The target is ribose 1,5-bisphosphate phosphokinase PhnN from Devosiaceae.

Target sequence: MTGIFVAVVGPSGVGKDSLIAFARARFEGSGRVTFVKRVVTREAHGGSEDHDSMDGAAFAAAEAAGQFALNWDAHGLRYGLPIALENDLQAGRAVVANLSRAVIPALVERYPHAVVVSVVADRDVIAQRLANRGRETEESIQRRLDRSVGDRLPASTVRIDNSGDLAVAGEQFVRLLQDVTAAVRA

Starting nanobody sequence: QVQLQESGGGLVQPGGSLRLSCAASGSSFIFLEGGWYRQTPGNQRELVATIEHADFTKYADSLKGRFTISRENAENTVYLQMNSLKPEDTAIYYCKYMLLLVTRNAVDYWGQGTQVTVSS

Modelled complex:
């Protein structure tokens, strides 16, 4: 049976990557879940190791060659998911990826059985996390919070609250992935 | 094919308590949301409470504080604890699950209903 695409969305500062890392540690070695790294455009000066990077020209060439299952823009950068993730789906593995909310319509059209996970947190918690990063004004943070309260996600979207301890949200996400992988194998 | 088994209804005196339960069984599924609705004769079903996968809860405003919804994850069972019952709470209570099945989008499943009667 074909595996399920699990898309993780939520505003910057909500802890999507931490939640994914928690689940990745739990499923490491299982062969049941593939955690897809995003390809991102940036100069070959890289501190982040959660992405595969390429320059903008290479990205445009890869896009033109159909090498991305999905791609999107965020924060002045371009992101893509390698088309190879479809090999994991065909093998019956769940695929987990961090996506922008804006990509969800394209996701659902391409992968109609995809599960969308919306990571949320209290406005004050998100605002504090964004302020602690030192890059945004209070006004900018407020605009992002207002935009992130979206009701444009599919009705089947699963919400996970990451306002408190990561382990609480992490176990909820792990439980969802256990259900997803059990549903495929059934 | 998913089936819901409701239990816990019955006759109770005003001020009393009941605990409704609703267990889901059958095909493999992903739990999205569970809830309780109630209906009196001649009226539409109205929301009592819902609970989502990550334990977000919602209650009808008039019932907040008296009723508590909860979920037993390992057993796919949703509970409604009803305290300080009043004659106005007399109704048929229906459980509802929203489930994601592997072969299709989210589907609503309804229980058959259980009678709660609060008398004299």
């Amino acid at each position: 049976m074909t595996g399920i695409f699990v898309a993780v969305v939520g505003p910057s500062g909500v802890g999507k990557d931490s939640l994914i890392a928690f689940a990745r540690a739990r499923f490491e070695g299982s062969g049941r879940v593939t955690f897809v790294k995003r390809v991102v455009t940036r100069e070959a000066h890289g501190g982040s190791e959660d992405h595969d990077s390429m320059d903008g020209a290479a990205f445009a060439a890869a896009e033109a060659a159909g090498q991305f299952a999905l791609n999107w823009d965020a924060h002045g950068l371009r992101y893509g998911l390698p088309i190879a993730l479809e090999n994991d789906l065909q093998a019956g593995r769940a695929v987990v990826a961090n996506l922008s909310r804006a990509v969800i319509p394209a996701l659902v059209e391409r992968y109609p059985h995809a599960v969308v996970v919306s990571v949320v947190a209290d406005r004050d918690v998100i605002a504090q996390r964004l302020a602690n990063r030192g890059r945004e004004t209070e006004e900018s943070i407020q605009r992002r919070l207002d935009r992130s309260v979206g009701d444009r996600l599919p009705a089947s979207t699963v919400r996970i609250d990451n306002s408190g301890d990561l382990a609480v949200a992490g176990e909820q996400f792990v439980r969802l992935l256990q259900d997803v992988t059990a549903a495929v194998r059934a | 094919q998913v089936q819901l088994q409701e239990s816990g209804g019955g006759l109770v005196q005003p001020g009393g308590s009941l605990r409704l339960s609703c267990a889901a069984s059958g095909s493999s599924f992903i739990f999205l949301e569970g809830g309780w609705y109630r209906q009196t004769p001649g009226n539409q079903r109205e929301l009592v409470a819902t609970i989502e996968h990550a334990d977000f809860t919602k209650y009808a405003d008039s019932l907040k504080g008296r009723f508590t919804i909860s979920r037993e994850n390992a057993e796919n069972t949703v509970y409604l604890q009803m305290n300080s019952l009043k004659p106005e709470d007399t109704a048929i209570y229906y459980c509802k699950y929203m489930l994601l099945l592997v072969t299709r989008n989210a589907v609503d499943y309804w229980g058959q209903g259980t009678q709660v009667t609060v008398s004299s």

All structures and changes in binding described here are computed predictions, not measurements.

## Mutant 1: Ser28Gly

As far as binding the target goes, Ser28Gly in CDR1 is predicted to be beneficial. Serine rests against target Ala183, whereas glycine only grazes Ala183 and Ala186. The contacts do not explain the gain, though glycine's backbone freedom may help the loop settle. This mutant becomes the incumbent, the design on which further mutations are made.

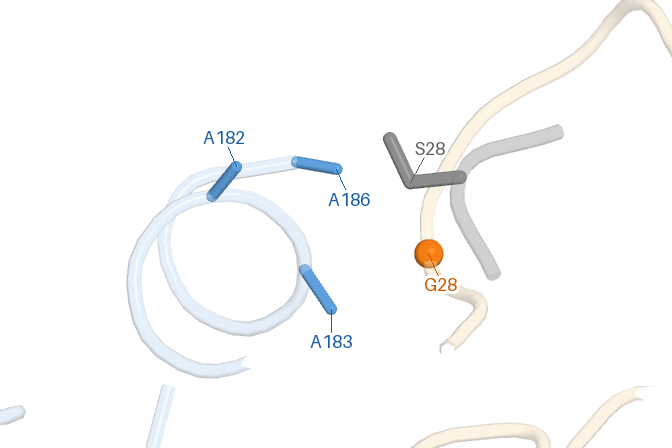
Ser28Gly near target Ala183 and Ala186, with the old side chain gray, the new one orange and target residues blue. Dashes in these pictures mark polar contacts in a single prediction; the text follows the consensus of the predictions, so the two can differ.

## Mutant 2: Leu100Gln

The Leu100Gln mutant's affinity is estimated to be higher than the incumbent's. In CDR3, leucine hardly reaches target Val115, while glutamine lies against His113 and Val115 and hydrogen-bonds to the His113 backbone. Its amide probably anchors the loop, and binder Met98 and Val102 also gain contacts. The mutation is kept.

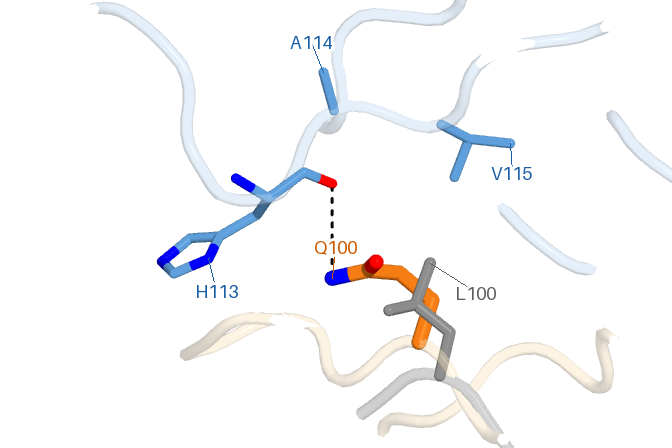
Leu100Gln beside target His113, Ala114 and Val115.

## Mutant 3: His53Asp

With His53Asp in CDR2, predicted engagement with the target fades sharply. Histidine sits against target Val158, Arg175 and Leu176, but the mutant cannot be placed reliably. A short, charged side chain is probably costly to bury in this partly hydrophobic patch.

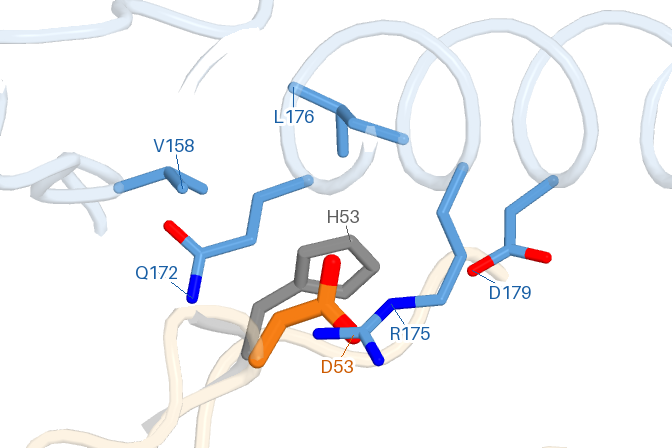
His53Asp laid onto the incumbent's pose, near target Val158, Arg175 and Leu176.

## Mutant 4: Ala54Phe

As a result of Ala54Phe in CDR2, computed affinity decreases. Alanine fits against target Ile160 and Gln172, and its backbone hydrogen-bonds to Gln172. Phenylalanine also reaches target Val158 and Leu176 but loses that bond, and binder Ile30 and Met98 lose contacts. The ring may push the binder out of position.

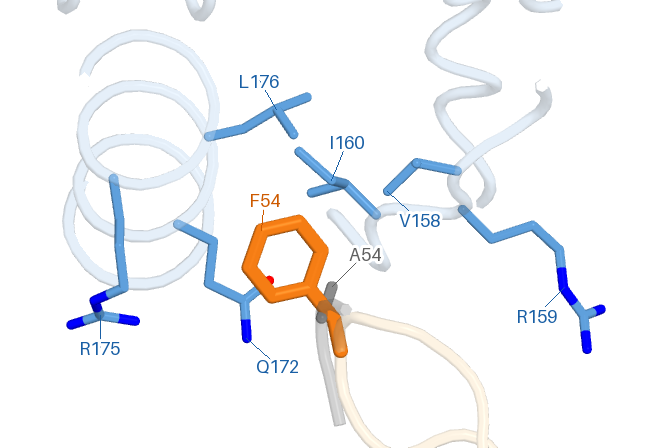
Ala54Phe among target Val158, Ile160, Gln172 and Leu176.

## Mutant 5: Val102Gln

For binding, Val102Gln in CDR3 is predicted to be neutral. Valine's packing with target Met1, Ile4, Ala183 and Val184 gives way to a hydrogen bond with the Thr2 backbone. Binder His53 and Asn105 also gain hydrogen bonds, so polar contacts may offset the lost packing. Valine stays.

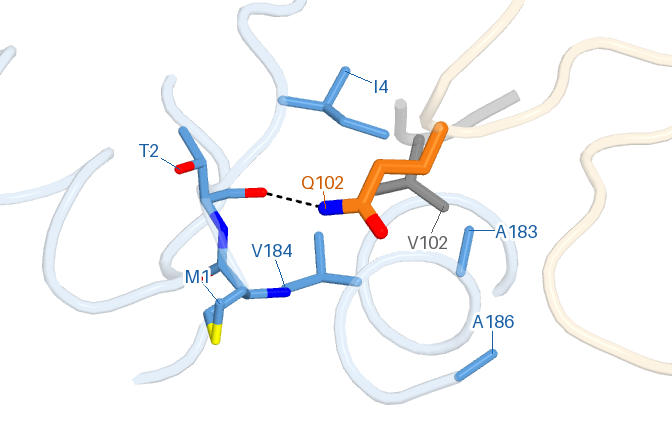
Val102Gln near target Thr2, Ile4, Ala183 and Val184.

## Mutant 6: Phe56Asp

The affinity of the Phe56Asp mutant is estimated to be far below the incumbent's. This CDR2 ring lies across target Arg159, Ile160 and Asp161. Aspartate forms a salt bridge with Arg159 instead, which apparently cannot replace the broad aromatic contact.

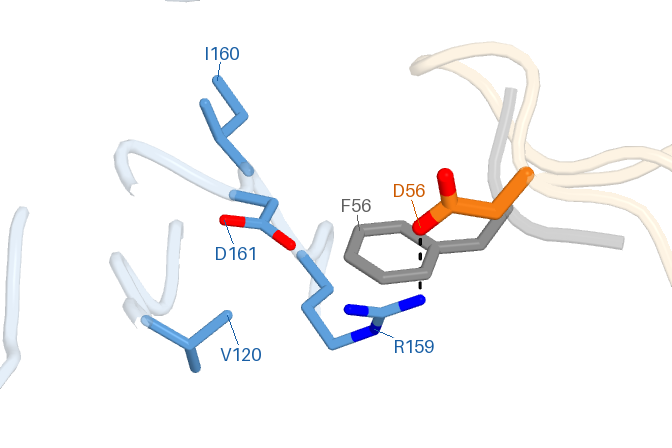
Phe56Asp beside target Arg159, Ile160 and Asp161.

## Mutant 7: Phe56Arg and Gln100Asn

With Phe56Arg and Gln100Asn together, modelled engagement weakens greatly, and no dependable pose emerges. Arginine would replace the ring with a positive charge beside target Arg159, while the shorter asparagine might not reach the backbone of target His113. Their effects cannot be separated.

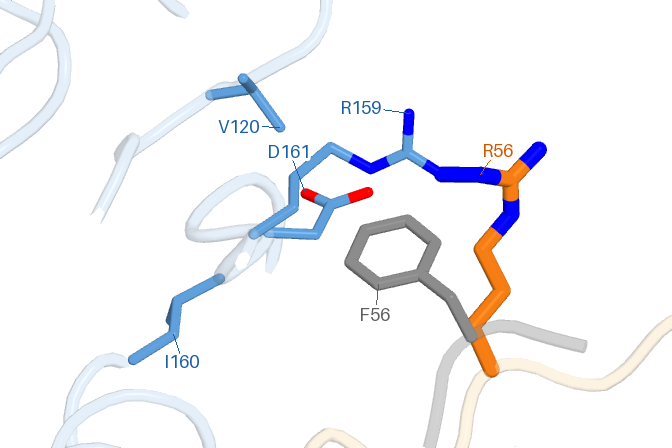
Phe56Arg near target Arg159, Ile160 and Asp161.

## Mutant 8: His53Ile and Phe56Tyr

Following His53Ile and Phe56Tyr, predicted affinity drops steeply. The original CDR2 rings cover target Val158 through Asp161, plus Arg175 and Leu176, but the mutant's placement is uncertain. Losing histidine's flat, polar ring or adding tyrosine's hydroxyl could each be responsible.

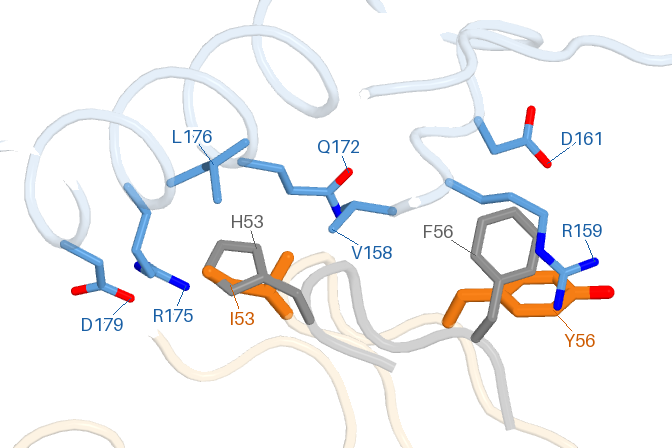
His53Ile and Phe56Tyr with target Val158, Arg159, Asp161, Arg175 and Leu176.

## Mutant 9: Ala54Ser

Where binding is concerned, Ala54Ser is expected to be neutral. Serine preserves alanine's contacts and adds a hydrogen bond to the backbone of target Arg159, while binder Met98 loses touch with target Ser156. A small side chain seems to fit, but the extra bond brings no net gain, so alanine stays.

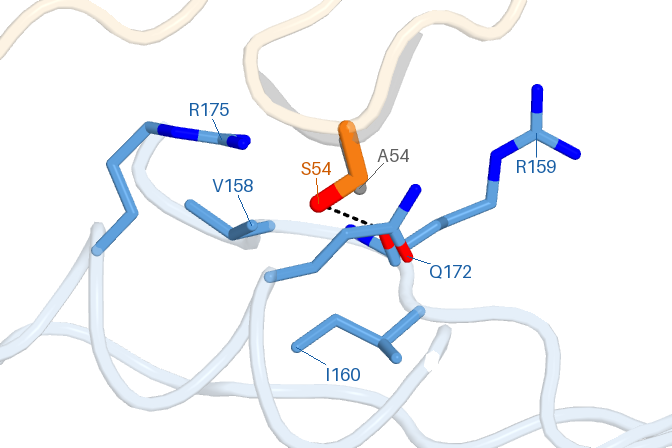
Ala54Ser beside target Arg159, Ile160 and Gln172.

## Mutant 10: Ile30Asn

Estimated affinity for the Ile30Asn mutant is much lower than for the incumbent. In CDR1, isoleucine leans on Asp179, Val180 and Ala183 of a target helix. Asparagine yields no trustworthy pose, suggesting that this surface needs a nonpolar partner.

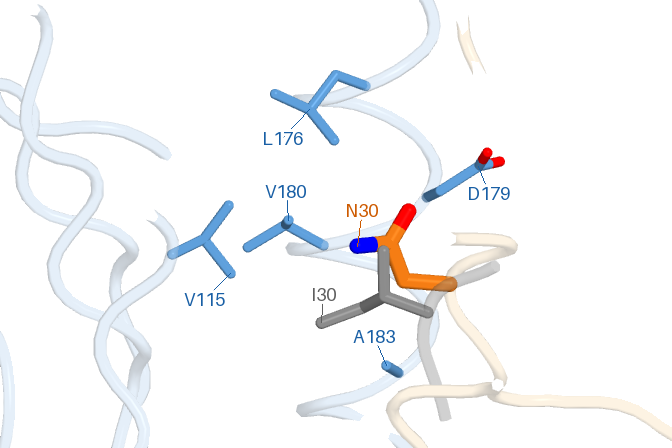
Ile30Asn near target Asp179, Val180 and Ala183.

## Mutant 11: Phe29Tyr and Ala54Gln

Engagement is predicted to fade markedly with Phe29Tyr and Ala54Gln. Either ring at CDR1 position 29 only brushes target Ala183. Glutamine reaches target Val158 and bonds to the Gln172 backbone, but the bond from its own backbone is lost. This echoes Ala54Phe and suggests crowding, although neither mutation is tested alone.

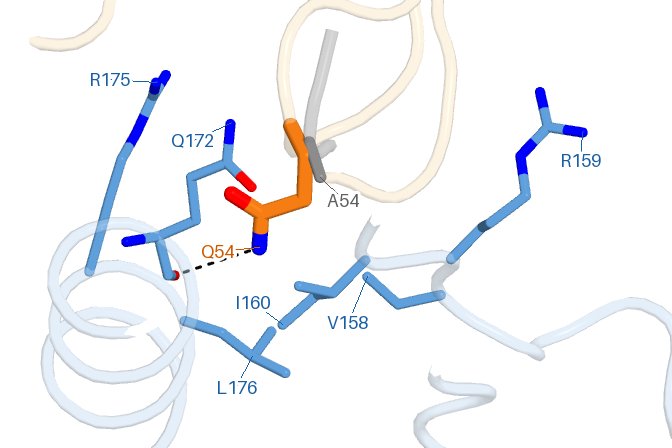
Ala54Gln among target Val158, Ile160 and Gln172.

## Mutant 12: Arg104Gln

After Arg104Gln in CDR3, computed affinity holds. Both residues hydrogen-bond to target His113 through their backbone, which may be why exchanging these side chains matters little. The incumbent retains arginine.

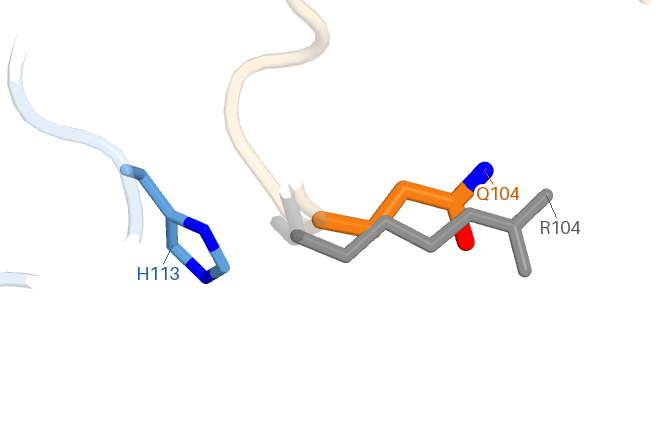
Arg104Gln beside target His113.

## Mutant 13: Leu101Val and Arg104Tyr

For binding the target, Leu101Val with Arg104Tyr is predicted to be detrimental. In CDR3, position 101 loses its faint contact with target His113, and position 104 loses its backbone hydrogen bond to that residue. Binder Val102 also leaves target Val184 as other contacts form. The loop may shift, through either mutation or both.

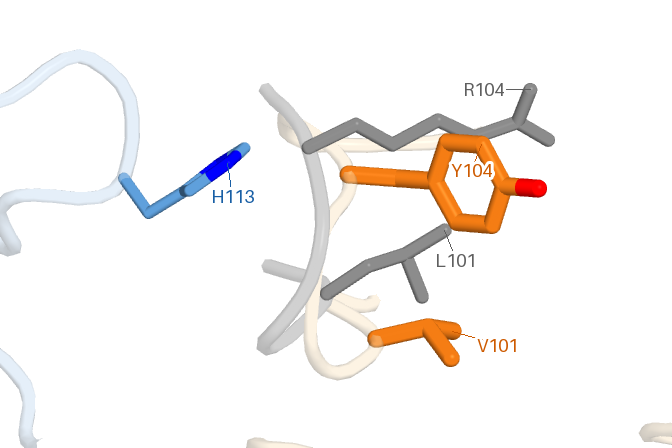
Leu101Val and Arg104Tyr around target His113.

## Mutant 14: Leu32Phe and Met98Leu

With Leu32Phe and Met98Leu, affinity is estimated to exceed the incumbent's. Both original residues touch target Ser156. Phenylalanine in CDR1 now spreads across target Val115, Ser156, Thr157 and Val158, while leucine in CDR3 just skims Ala155. Binder His53, Gln100 and Asn105 gain hydrogen bonds. The ring plausibly covers the target's strands better, but its contribution is not isolated. Both mutations are carried forward.

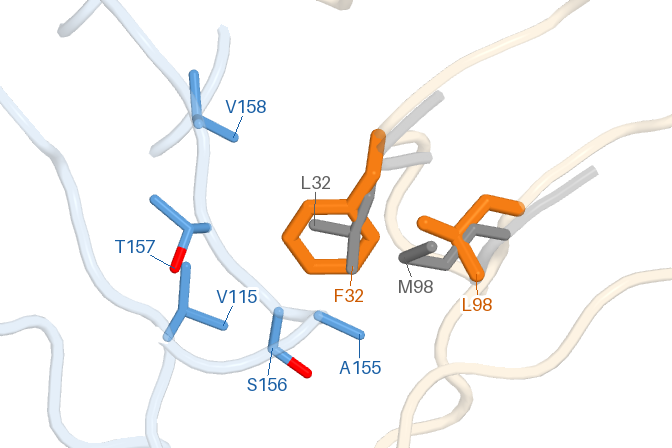
Leu32Phe and Met98Leu with target Val115 and Ala155 through Val158.

## Mutant 15: Ala54Trp

The Ala54Trp mutant's modelled engagement falls away sharply. Tryptophan still touches target Ile160 and Gln172 and adds Arg175, but lacks alanine's backbone hydrogen bond. Neighbouring binder His53 loses its hold on target Gln172, Arg175 and Leu176, suggesting that the bulky indole displaces it.

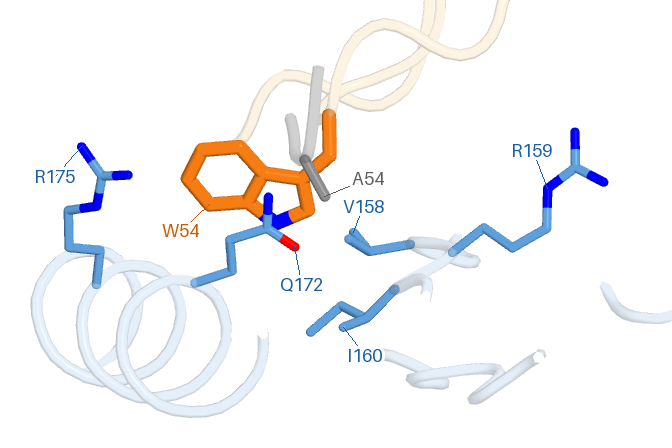
Ala54Trp among target Ile160, Gln172 and Arg175.

## Mutant 16: Ala54Ser and Gln100Leu

As a result of Ala54Ser and Gln100Leu, predicted affinity decreases greatly. Serine again bonds to the backbone of target Arg159, but leucine cannot make glutamine's hydrogen bonds to target His113 and Ser156. Since Ala54Ser alone is neutral in an earlier incumbent, losing Gln100 is the likelier cause.

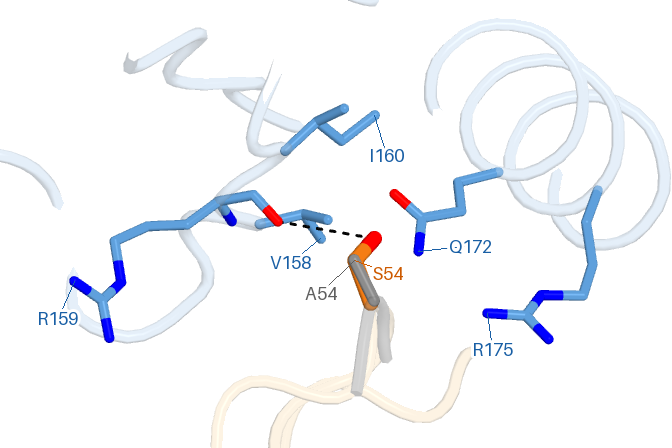
Ala54Ser near target Arg159, Ile160 and Gln172.

## Mutant 17: Ile30Arg

In terms of binding, Ile30Arg is predicted to be highly detrimental. Isoleucine contacts target Val180, and the mutant has no reliable bound pose. Although target Asp179 offers an opposite charge nearby, arginine fares poorly, like asparagine, again pointing to a need for hydrophobic packing.

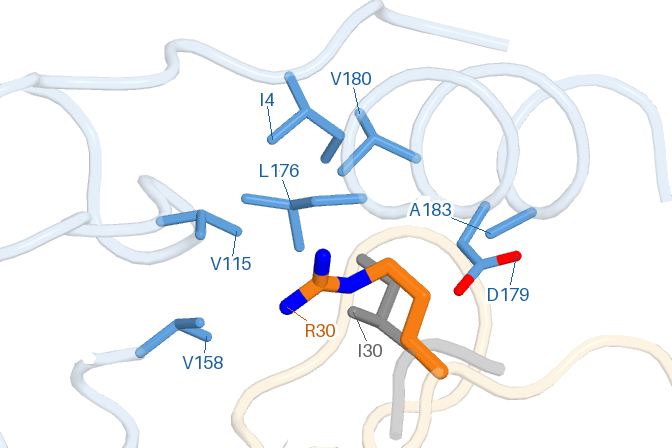
Ile30Arg near target Leu176, Asp179 and Val180.

## Mutant 18: Phe56Leu

The Phe56Leu mutant's affinity is estimated to be lower than the incumbent's. Leucine keeps contact with target Arg159 but loses Ile160 and Asp161, and binder Phe32, Gln100 and Ala106 also lose contacts. Hydrophobicity alone seems insufficient without the ring's breadth, so phenylalanine stays.

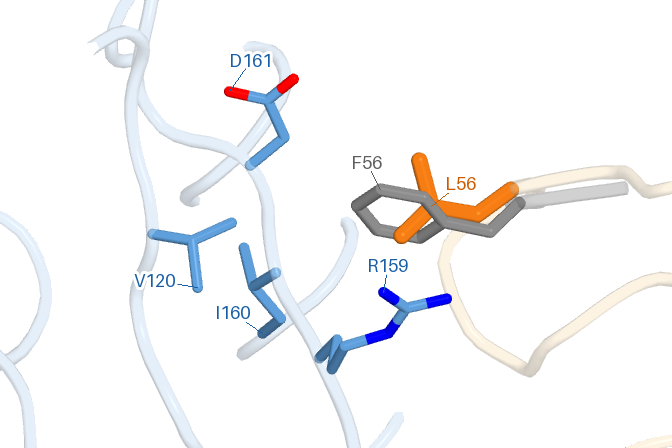
Phe56Leu beside target Arg159, Ile160 and Asp161.

## The final design and what the predictions favor

The best design is mutant 14, carrying Ser28Gly, Leu32Phe, Met98Leu and Leu100Gln. It is predicted to bind far better than the starting nanobody.

Final sequence: QVQLQESGGGLVQPGGSLRLSCAASGSGFIFFEGGWYRQTPGNQRELVATIEHADFTKYADSLKGRFTISRENAENTVYLQMNSLKPEDTAIYYCKYLLQLVTRNAVDYWGQGTQVTVSS

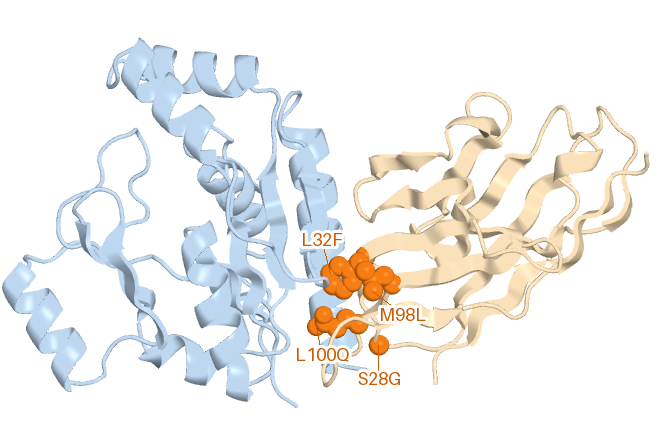
The final complex, with the target pale blue, the binder pale orange and side chains that differ from the start as orange spheres.

The predictions favor a binder that spans the target's strands and the neighbouring helix with closely fitting side chains. In CDR1, that means glycine at 28, hydrophobic Ile30 against target Val180, and Phe32, tested only alongside Leu98, over target Val115 and Ser156 through Val158.

In CDR2, they favor His53 between target Val158 and the helix, a small residue at 54 that preserves its backbone bond to target Gln172, and Phe56 across target Arg159 through Asp161. Binder Glu52 forms a salt bridge with target Arg159 but is never varied. In CDR3, they favor Gln100 hydrogen-bonding to target His113 and Ser156, while positions 102 and 104 tolerate glutamine.

The changes they disfavor are polar or charged residues at 30, aspartate at 53, bulk at 54, loss of the ring at 56 and leucine at 100.